Researcher: The binder covers a largely hydrophobic surface formed by helices of a DUF2059 domain-containing protein from Anaeromyxobacter.

The target is: MKHLLAVLVPALLLASAPRARAADPAQPTPVAVELARYVLPEENWNRTLTGISQQTVQYLSQMAQQQGGSTQPELFEKLMKQIMSIYSYQEIVDLQASVLAKHYTEAELRELLAFYKTPIGQKTIRVMPDVAQDVNGQMMAVMQQRLPAVLEKLKPEFEKAAAEHQASGGATAAPASEKPARKK

The starting design, a 63-residue minibinder, is: SNYVEAVIRFQESAAPLVSAIIDVIEDGKNGDDEEKEKALKELEEAIEDFAKSFLSLAFVSSQ

Modelled complex:
Amino acid sequence: MKHLLAVLVPALLLASAPRARAADPAQPTPVAVELARYVLPEENWNRTLTGISQQTVQYLSQMAQQQGGSTQPELFEKLMKQIMSIYSYQEIVDLQASVLAKHYTEAELRELLAFYKTPIGQKTIRVMPDVAQDVNGQMMAVMQQRLPAVLEKLKPEFEKAAAEHQASGGATAAPASEKPARKK
Amino acid sequence: SNYVEAVIRFQESAAPLVSAIIDVIEDGKNGDDEEKEKALKELEEAIEDFAKSFLSLAFVSSQ
Repeated sequence: MKHLLAVLVPALLLASAPRARAADPAQPTPVAVELARYVLPEENWNRTLTGISQQTVQYLSQMAQQQGGSTQPELFEKLMKQIMSIYSYQEIVDLQASVLAKHYTEAELRELLAFYKTPIGQKTIRVMPDVAQDVNGQMMAVMQQRLPAVLEKLKPEFEKAAAEHQASGGATAAPASEKPARKK
Repeated sequence: SNYVEAVIRFQESAAPLVSAIIDVIEDGKNGDDEEKEKALKELEEAIEDFAKSFLSLAFVSSQ
């Protein structure tokens, strides 16, 4: 417990202090900071952190159970809370603003900000996550529809490879082979 | 592309973290001092890798 906290504190300092901060000229300008807030609204950041954290606790708990460990979900919850506290929203905004300033001139940042303040710019921020989710969902549906045919074409190739492996004697002769075995 | 890579790195970091946590708990009960120190060192490395991958995934997912 105490050693775990000691490990988290050094990691927090490394992660929360961009080296020498890219502060000059990486000090965020007002335009770059405002643009970064439009690109990443605080509500979106907090919702993403909370959502992924909850799923992560469940995932780690399942892995611990599968590994036969005695698990305490509260430990994973405390771990995720510490990790989520490494950066504040303002620090993420300032970091993004400093990176934007490396890739765009001040004039270009003003143009982007002006775009995001228009009705279509606002709509873009609001709907792009839904667009991405819809595209991904449709890709997964088509994959599920087409995958059986792909697997049917691959089945004889896997059967041939398995037969050739058996004929080489590799499967019967090498239970302790030091060479990494290729699996089908 | 950045999202897929972040997911893969996150998934790759989770199992070593869980294994390292379990080792610390078990070696804290049954290990000698050398085994305990080794388990804690491995946990430090696993936490660092996991924290980096989680925060990267969170950042990419929030864009």

How do they fit together?

Modeller: The binder's first helix lies along target T56, Y59, L60 and M63, and its second runs across M80, I83, I52 and W45. All structures and outcomes here are computed, not measured, so real binding may differ. Each candidate is compared with the parent, the best design so far.

Researcher: Take binder E44→V and L55→P. E44 hydrogen-bonds to target H3, and L55 rests against I83, I86 and Y87.

Modeller: This candidate ranks far worse, and no reliable pose emerges. Proline probably disrupts the second helix where it meets the target, though losing E44 could contribute.

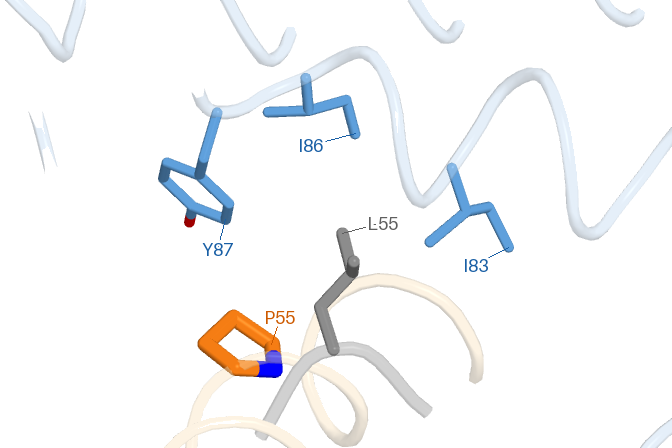
Binder L55→P beside target I83, I86 and Y87, with the old side chain gray, the new one orange and target residues blue. In every panel, a dashed line is a polar contact in that particular model; the text counts only contacts that most of the models share.

Researcher: What about E44→D with F59→W? Binder E44 has that bond to target H3, and F59 touches I92.

Modeller: The predicted effect is neutral. The pose shifts, D44 has no lasting contact, and W59 reaches target L40 and Q96 as well as I92. The larger ring seems to fit without a net benefit.

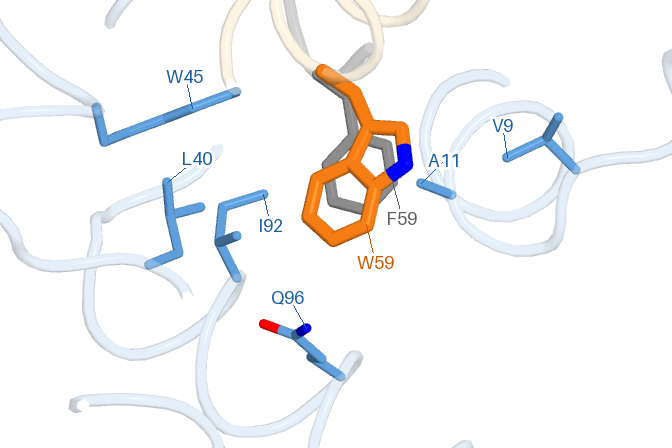
Binder F59→W with target L40, W45, I92 and Q96.

Researcher: And Q11→K with L55→F? Binder Q11 only grazes target Y59, while L55 sits on I83, I86 and Y87.

Modeller: The modelled interface improves, and this becomes the parent. F55 keeps leucine's partners and adds target W45 and M84, although binder F54 loses S53. K11 still only grazes Y59. The ring probably fills the hydrophobic hollow more fully, but the edits are not separated.

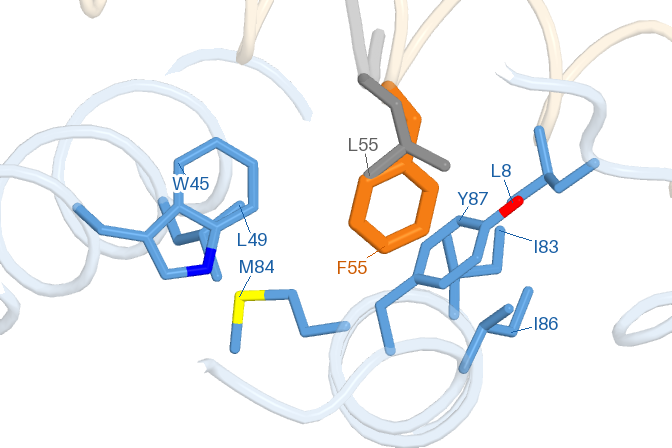
Binder L55→F among target W45, I83, M84, I86 and Y87.

Researcher: Suppose we make A51→M and F54→Y. Binder A51 touches target I83, and F54 nestles among L49, I52, M80, I83 and M84.

Modeller: That is predicted to weaken binding greatly. The pose moves, M51 adds target I86, and Y54 keeps its neighbours while hydrogen-bonding to the L49 backbone. Methionine may crowd the interface, or burying a hydroxyl may cost more than the bond repays.

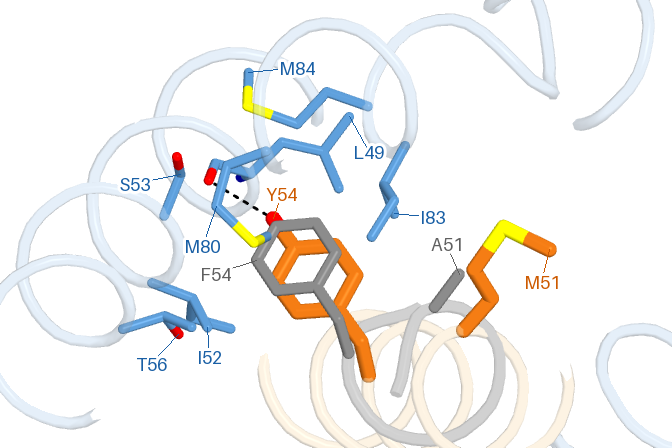
Binder F54→Y and A51→M near target L49, I52, M80, I83 and M84.

Researcher: Binder E26 and E48 have no consistent target contact. What do E26→R and E48→N do?

Modeller: The ranking hardly moves. Neither new residue engages the target, though binder K11 settles against target Y59. Charge at these positions appears to matter little.

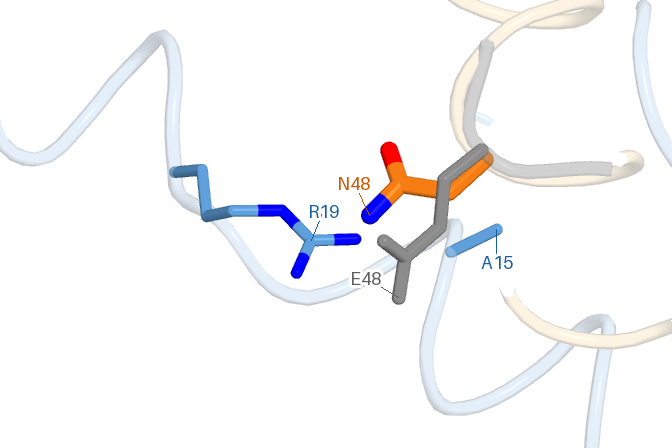
Binder E48→N near target A15 and R19, with the old binder overlaid on the new pose.

Researcher: Consider A15→L and L57→N. Binder A15 touches target M63 and makes a backbone hydrogen bond to Q67, and L57 lies against I52.

Modeller: The modelled interface deteriorates sharply. L15 keeps M63 but loses the bond, and N57 scarcely reaches I52. A short polar amide is probably poor cover for isoleucine, and the bulkier residue at 15 may also interfere.

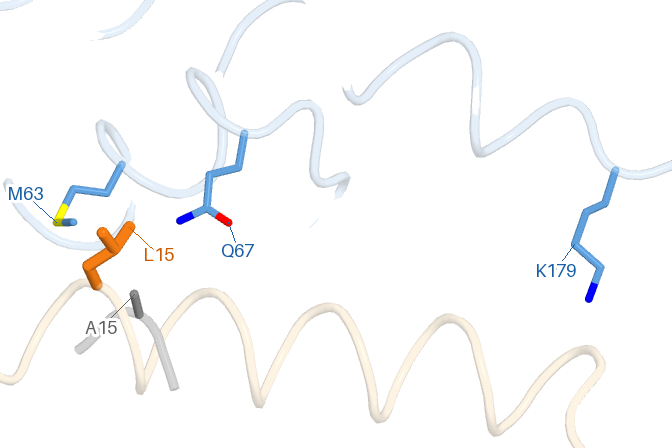
Binder A15→L beside target M63 and Q67.

Researcher: How about K11→P with D23→S? Binder K11 brushes target Y59, and D23 has no regular partner.

Modeller: It ranks worse. The pose shifts, with P11 still brushing Y59 and S23 unengaged. Proline lacks the backbone NH that a helix needs, so it may distort the first helix.

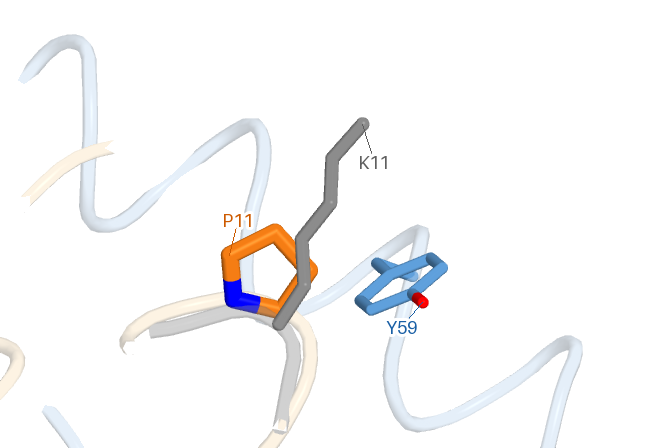
Binder K11→P beside target Y59, with the old binder overlaid on the new pose.

Researcher: What happens with V18→A and F54→A? Binder V18 contacts target L60, M63, A64 and Q67, and F54 contacts L49, I52, M80, I83 and M84.

Modeller: The pair is predicted to be neutral. A18 retains only M63, and A54 just skims I52 and M84. The binder resettles: its F10 moves from target T56 to I52, its I21 gains L60 and its I47 gains I83, while its F50 and A51 lose contacts. That repacking may offset the missing bulk.

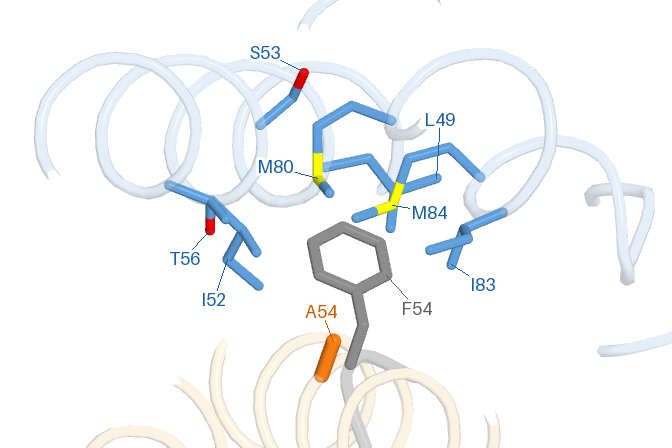
Binder F54→A with target L49, I52, M80, I83 and M84.

Researcher: Take E42→D with F55→Q. Binder E42 makes no stable contact, while F55 meets target W45, I83, M84, I86 and Y87.

Modeller: The predicted effect is strongly negative. D42 stays unengaged. Q55 hydrogen-bonds to the target's I83 backbone but packs only against Y87. A polar bond probably cannot replace the ring's hydrophobic coverage.

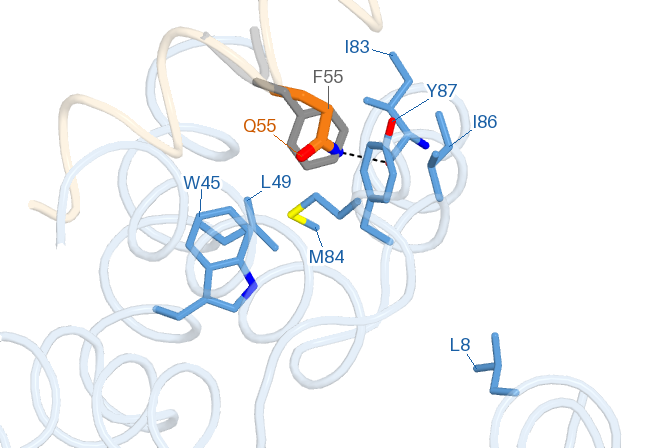
Binder F55→Q among target W45, I83, M84, I86 and Y87.

Researcher: And F54→W with F55→I? Both binder rings touch target I83 and M84, with F54 extending toward I52 and F55 toward W45 and Y87.

Modeller: This ranks about level with the parent. W54 adds target S53 and T56, hydrogen-bonding to the latter, while I55 keeps only Y87. Binder F50, L57 and A58 also lose contacts. The larger ring may compensate for its smaller, still hydrophobic neighbour.

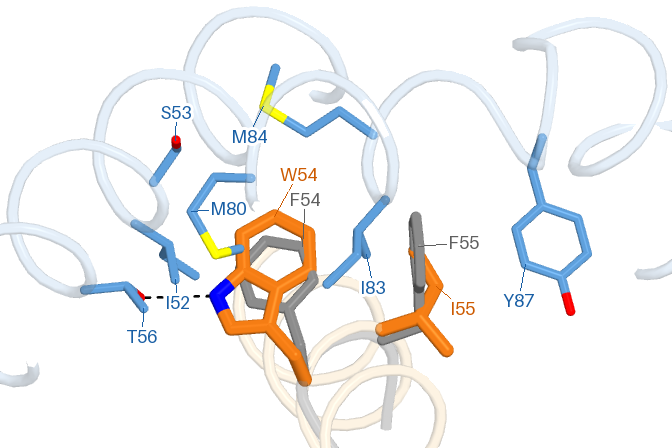
Binder F54→W and F55→I with target I52, S53, T56, I83, M84 and Y87.

Researcher: What about E44→D with F59→Y? In this parent, binder E44 has no steady partner and F59 touches target I92.

Modeller: These edits are predicted to be beneficial, and both carry forward. D44 is unengaged, while Y59 keeps I92, adds W45 and Q96, and hydrogen-bonds to Q96. Tyrosine likely suits this spot by offering a ring to the hydrophobic residues and a hydroxyl to the glutamine. D44 also accompanied the neutral tryptophan candidate, which points toward tyrosine, though that parent was different.

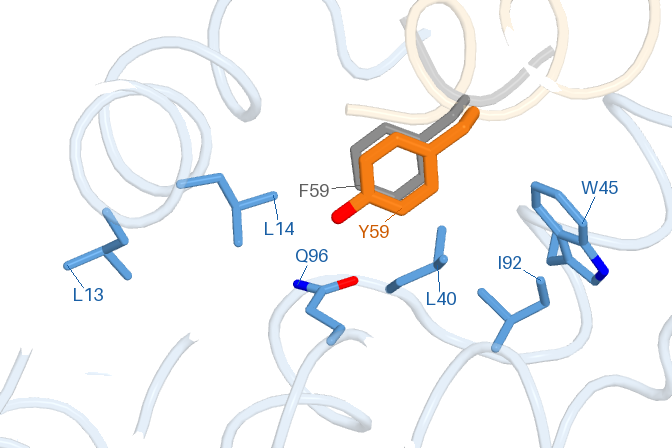
Binder F59→Y with target W45, I92 and Q96.

Researcher: Binder F10 lies on target T56, and A58 on W45. How do F10→L and A58→V fare?

Modeller: There is little predicted change. V58 adds target L49 and I52, while L10 nearly loses T56, and binder K11 settles against target Y59. A gain at 58 and a loss at 10 may cancel.

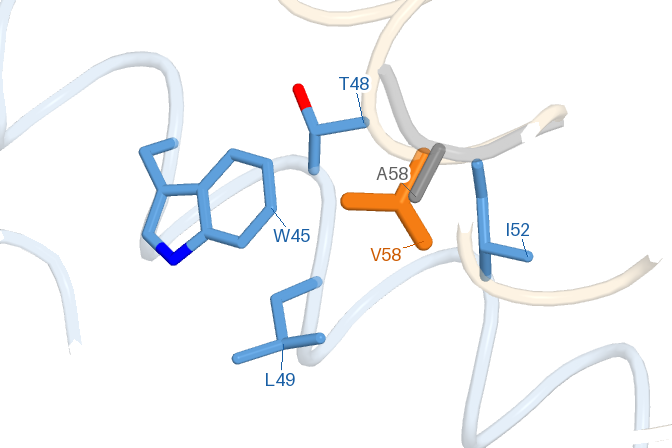
Binder A58→V with target W45, T48, L49 and I52.

Researcher: And D49→P with S62→A? Binder D49 has no persistent contact, and S62 touches target W45 and T48.

Modeller: The ranking is essentially unchanged. A62 keeps both partners, suggesting that the hydroxyl is dispensable, and P49 stays off the target. The contacts don't explain why this helix tolerates proline here.

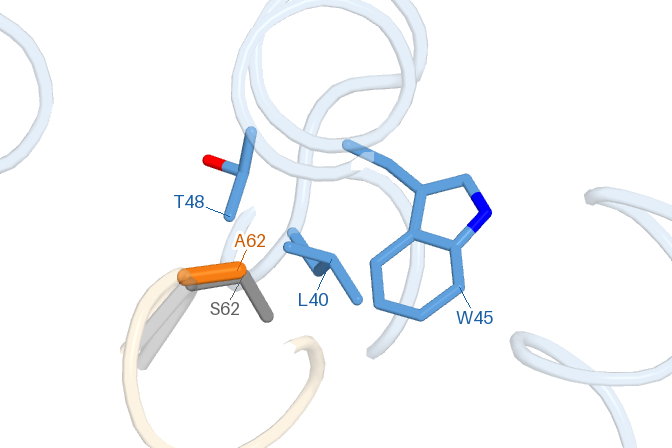
Binder S62→A beside target W45 and T48.

Researcher: Consider A14→V and F55→N. Binder A14 touches target Y59 and M63, and F55 spans W45, L49, I83, M84, I86 and Y87.

Modeller: The candidate ranks much worse. V14 keeps its partners, but N55 holds only Y87, and new backbone hydrogen bonds from binder A15 and S19 to target Q67 don't rescue it. As with glutamine, a polar amide at 55 is the likely problem.

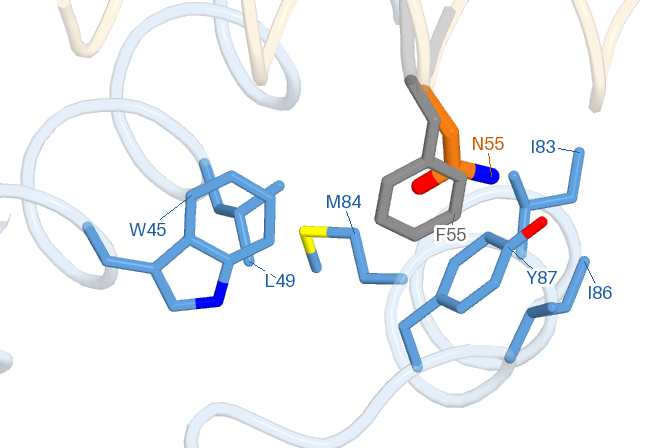
Binder F55→N among target W45, L49, I83, M84, I86 and Y87.

Researcher: What of K11→L with I25→A? Binder K11 lightly touches target Y59, and I25 rests on T71.

Modeller: They are predicted to be highly deleterious. The pose shifts and A25 loses contact. L11 engages target Y59 and M140, and binder Y3 reaches A132, V135 and N136. Meanwhile, binder I21, I47 and F55 lose target F76, L79 and L49, respectively. The new contacts may draw the binder out of its original seat.

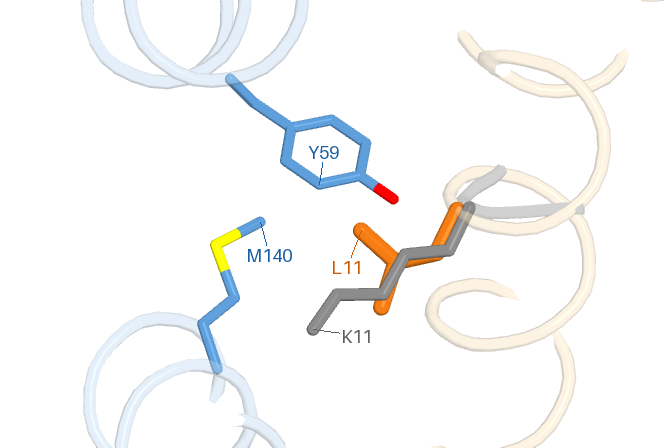
Binder K11→L with target Y59 and M140, with the old binder overlaid on the new pose.

Researcher: Suppose we pair I21→V with A58→V. Binder I21 touches target F76, and A58 touches W45.

Modeller: This is predicted to strengthen binding, so it becomes the parent. V21 keeps F76, V58 spreads across W45, T48, L49 and I52, and binder L17 gains target L79. Valine seems to fill space that alanine leaves open. Since A58→V was neutral alongside F10→L, either that edit masked its benefit or V21 contributes here.

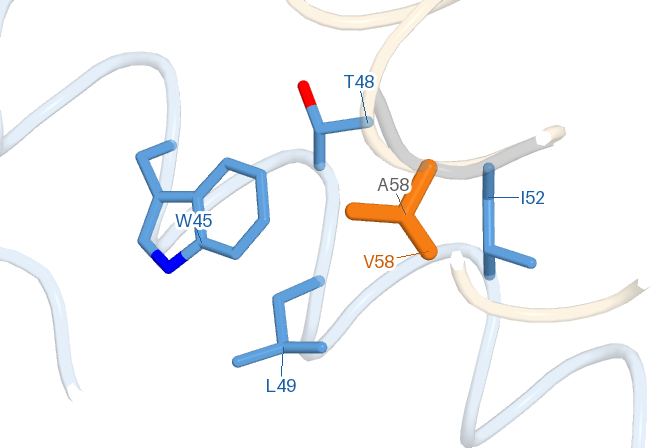
Binder A58→V against target W45, T48, L49 and I52.

Researcher: How about I25→M and D27→S? Binder I25 now just skims target L75, and D27 has no steady partner.

Modeller: The predicted effect is negligible. M25 brushes target S70 and L75, S27 stays unengaged, and binder V58 loses T48. Such glancing contacts probably add little.

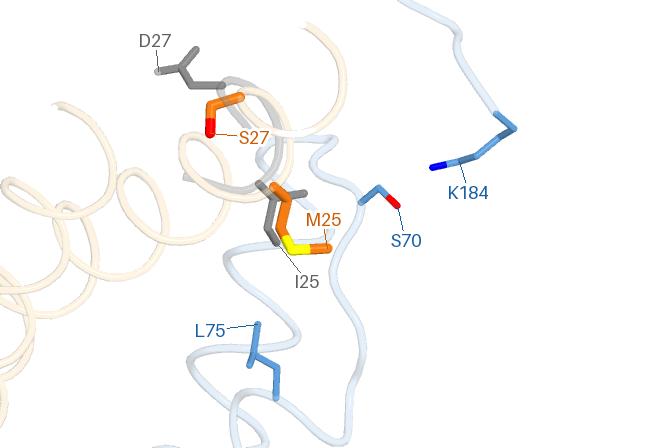
Binder I25→M and D27→S, with target S70 and L75.

Researcher: And D27→K with F54→K? Binder D27 has no lasting contact, while F54 sits among target L49, I52, S53, M80, I83 and M84.

Modeller: It ranks far worse, and the binder has no dependable placement. Lysine at 54 would bury a charge among hydrophobic side chains, a likelier cause than the edit at 27.

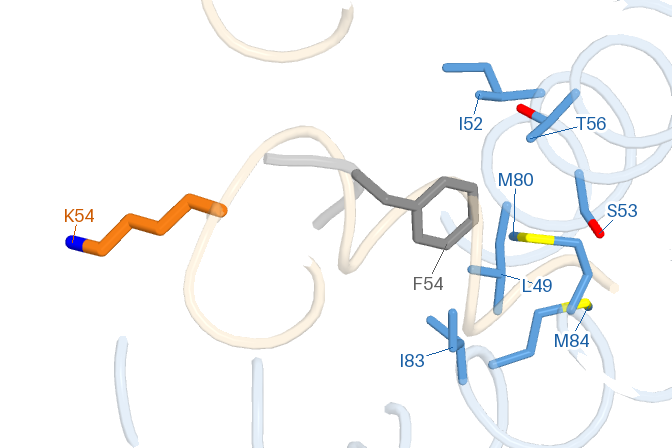
Binder F54→K near target L49, I52, M80, I83 and M84, with the candidate overlaid on the parent's pose.

Researcher: Which design comes out best overall?

Modeller: The one carrying Q11→K, I21→V, E44→D, L55→F, A58→V and F59→Y. It ranks far better than the start, and its interface is confidently predicted.

Its sequence is: SNYVEAVIRFKESAAPLVSAVIDVIEDGKNGDDEEKEKALKELDEAIEDFAKSFFSLVYVSSQ

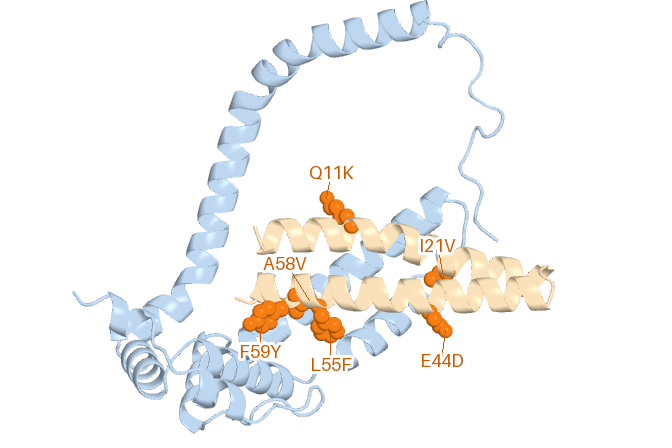
The final complex, with the target pale blue, the binder pale orange and side chains that differ from the start as orange spheres.

Researcher: What does this target want from a binder?

Modeller: The predictions favor broad hydrophobic packing, led by the binder's second helix. They favor phenylalanine at 55, in the hollow around target W45, I83, M84, I86 and Y87. Valine at 58 covers L49 and I52, and tyrosine at 59 combines packing with a hydrogen bond to Q96. Position 54 suits a nonpolar side chain of variable size, as alanine and tryptophan are each tolerated with a partner edit. Binder F50 and L57 extend this patch, while F10, A14, L17, V18 and V21 on the first helix cover target T56, Y59, L60, M63 and F76.

The predictions disfavor polar amides at 55 and probably 57, lysine and possibly tyrosine at 54, and proline at 11 or 55. Extra bulk at 15 or 51 and leucine at 11 are also suspect, though all these edits came in pairs. Added hydrogen bonds do not appear to repay lost hydrophobic packing.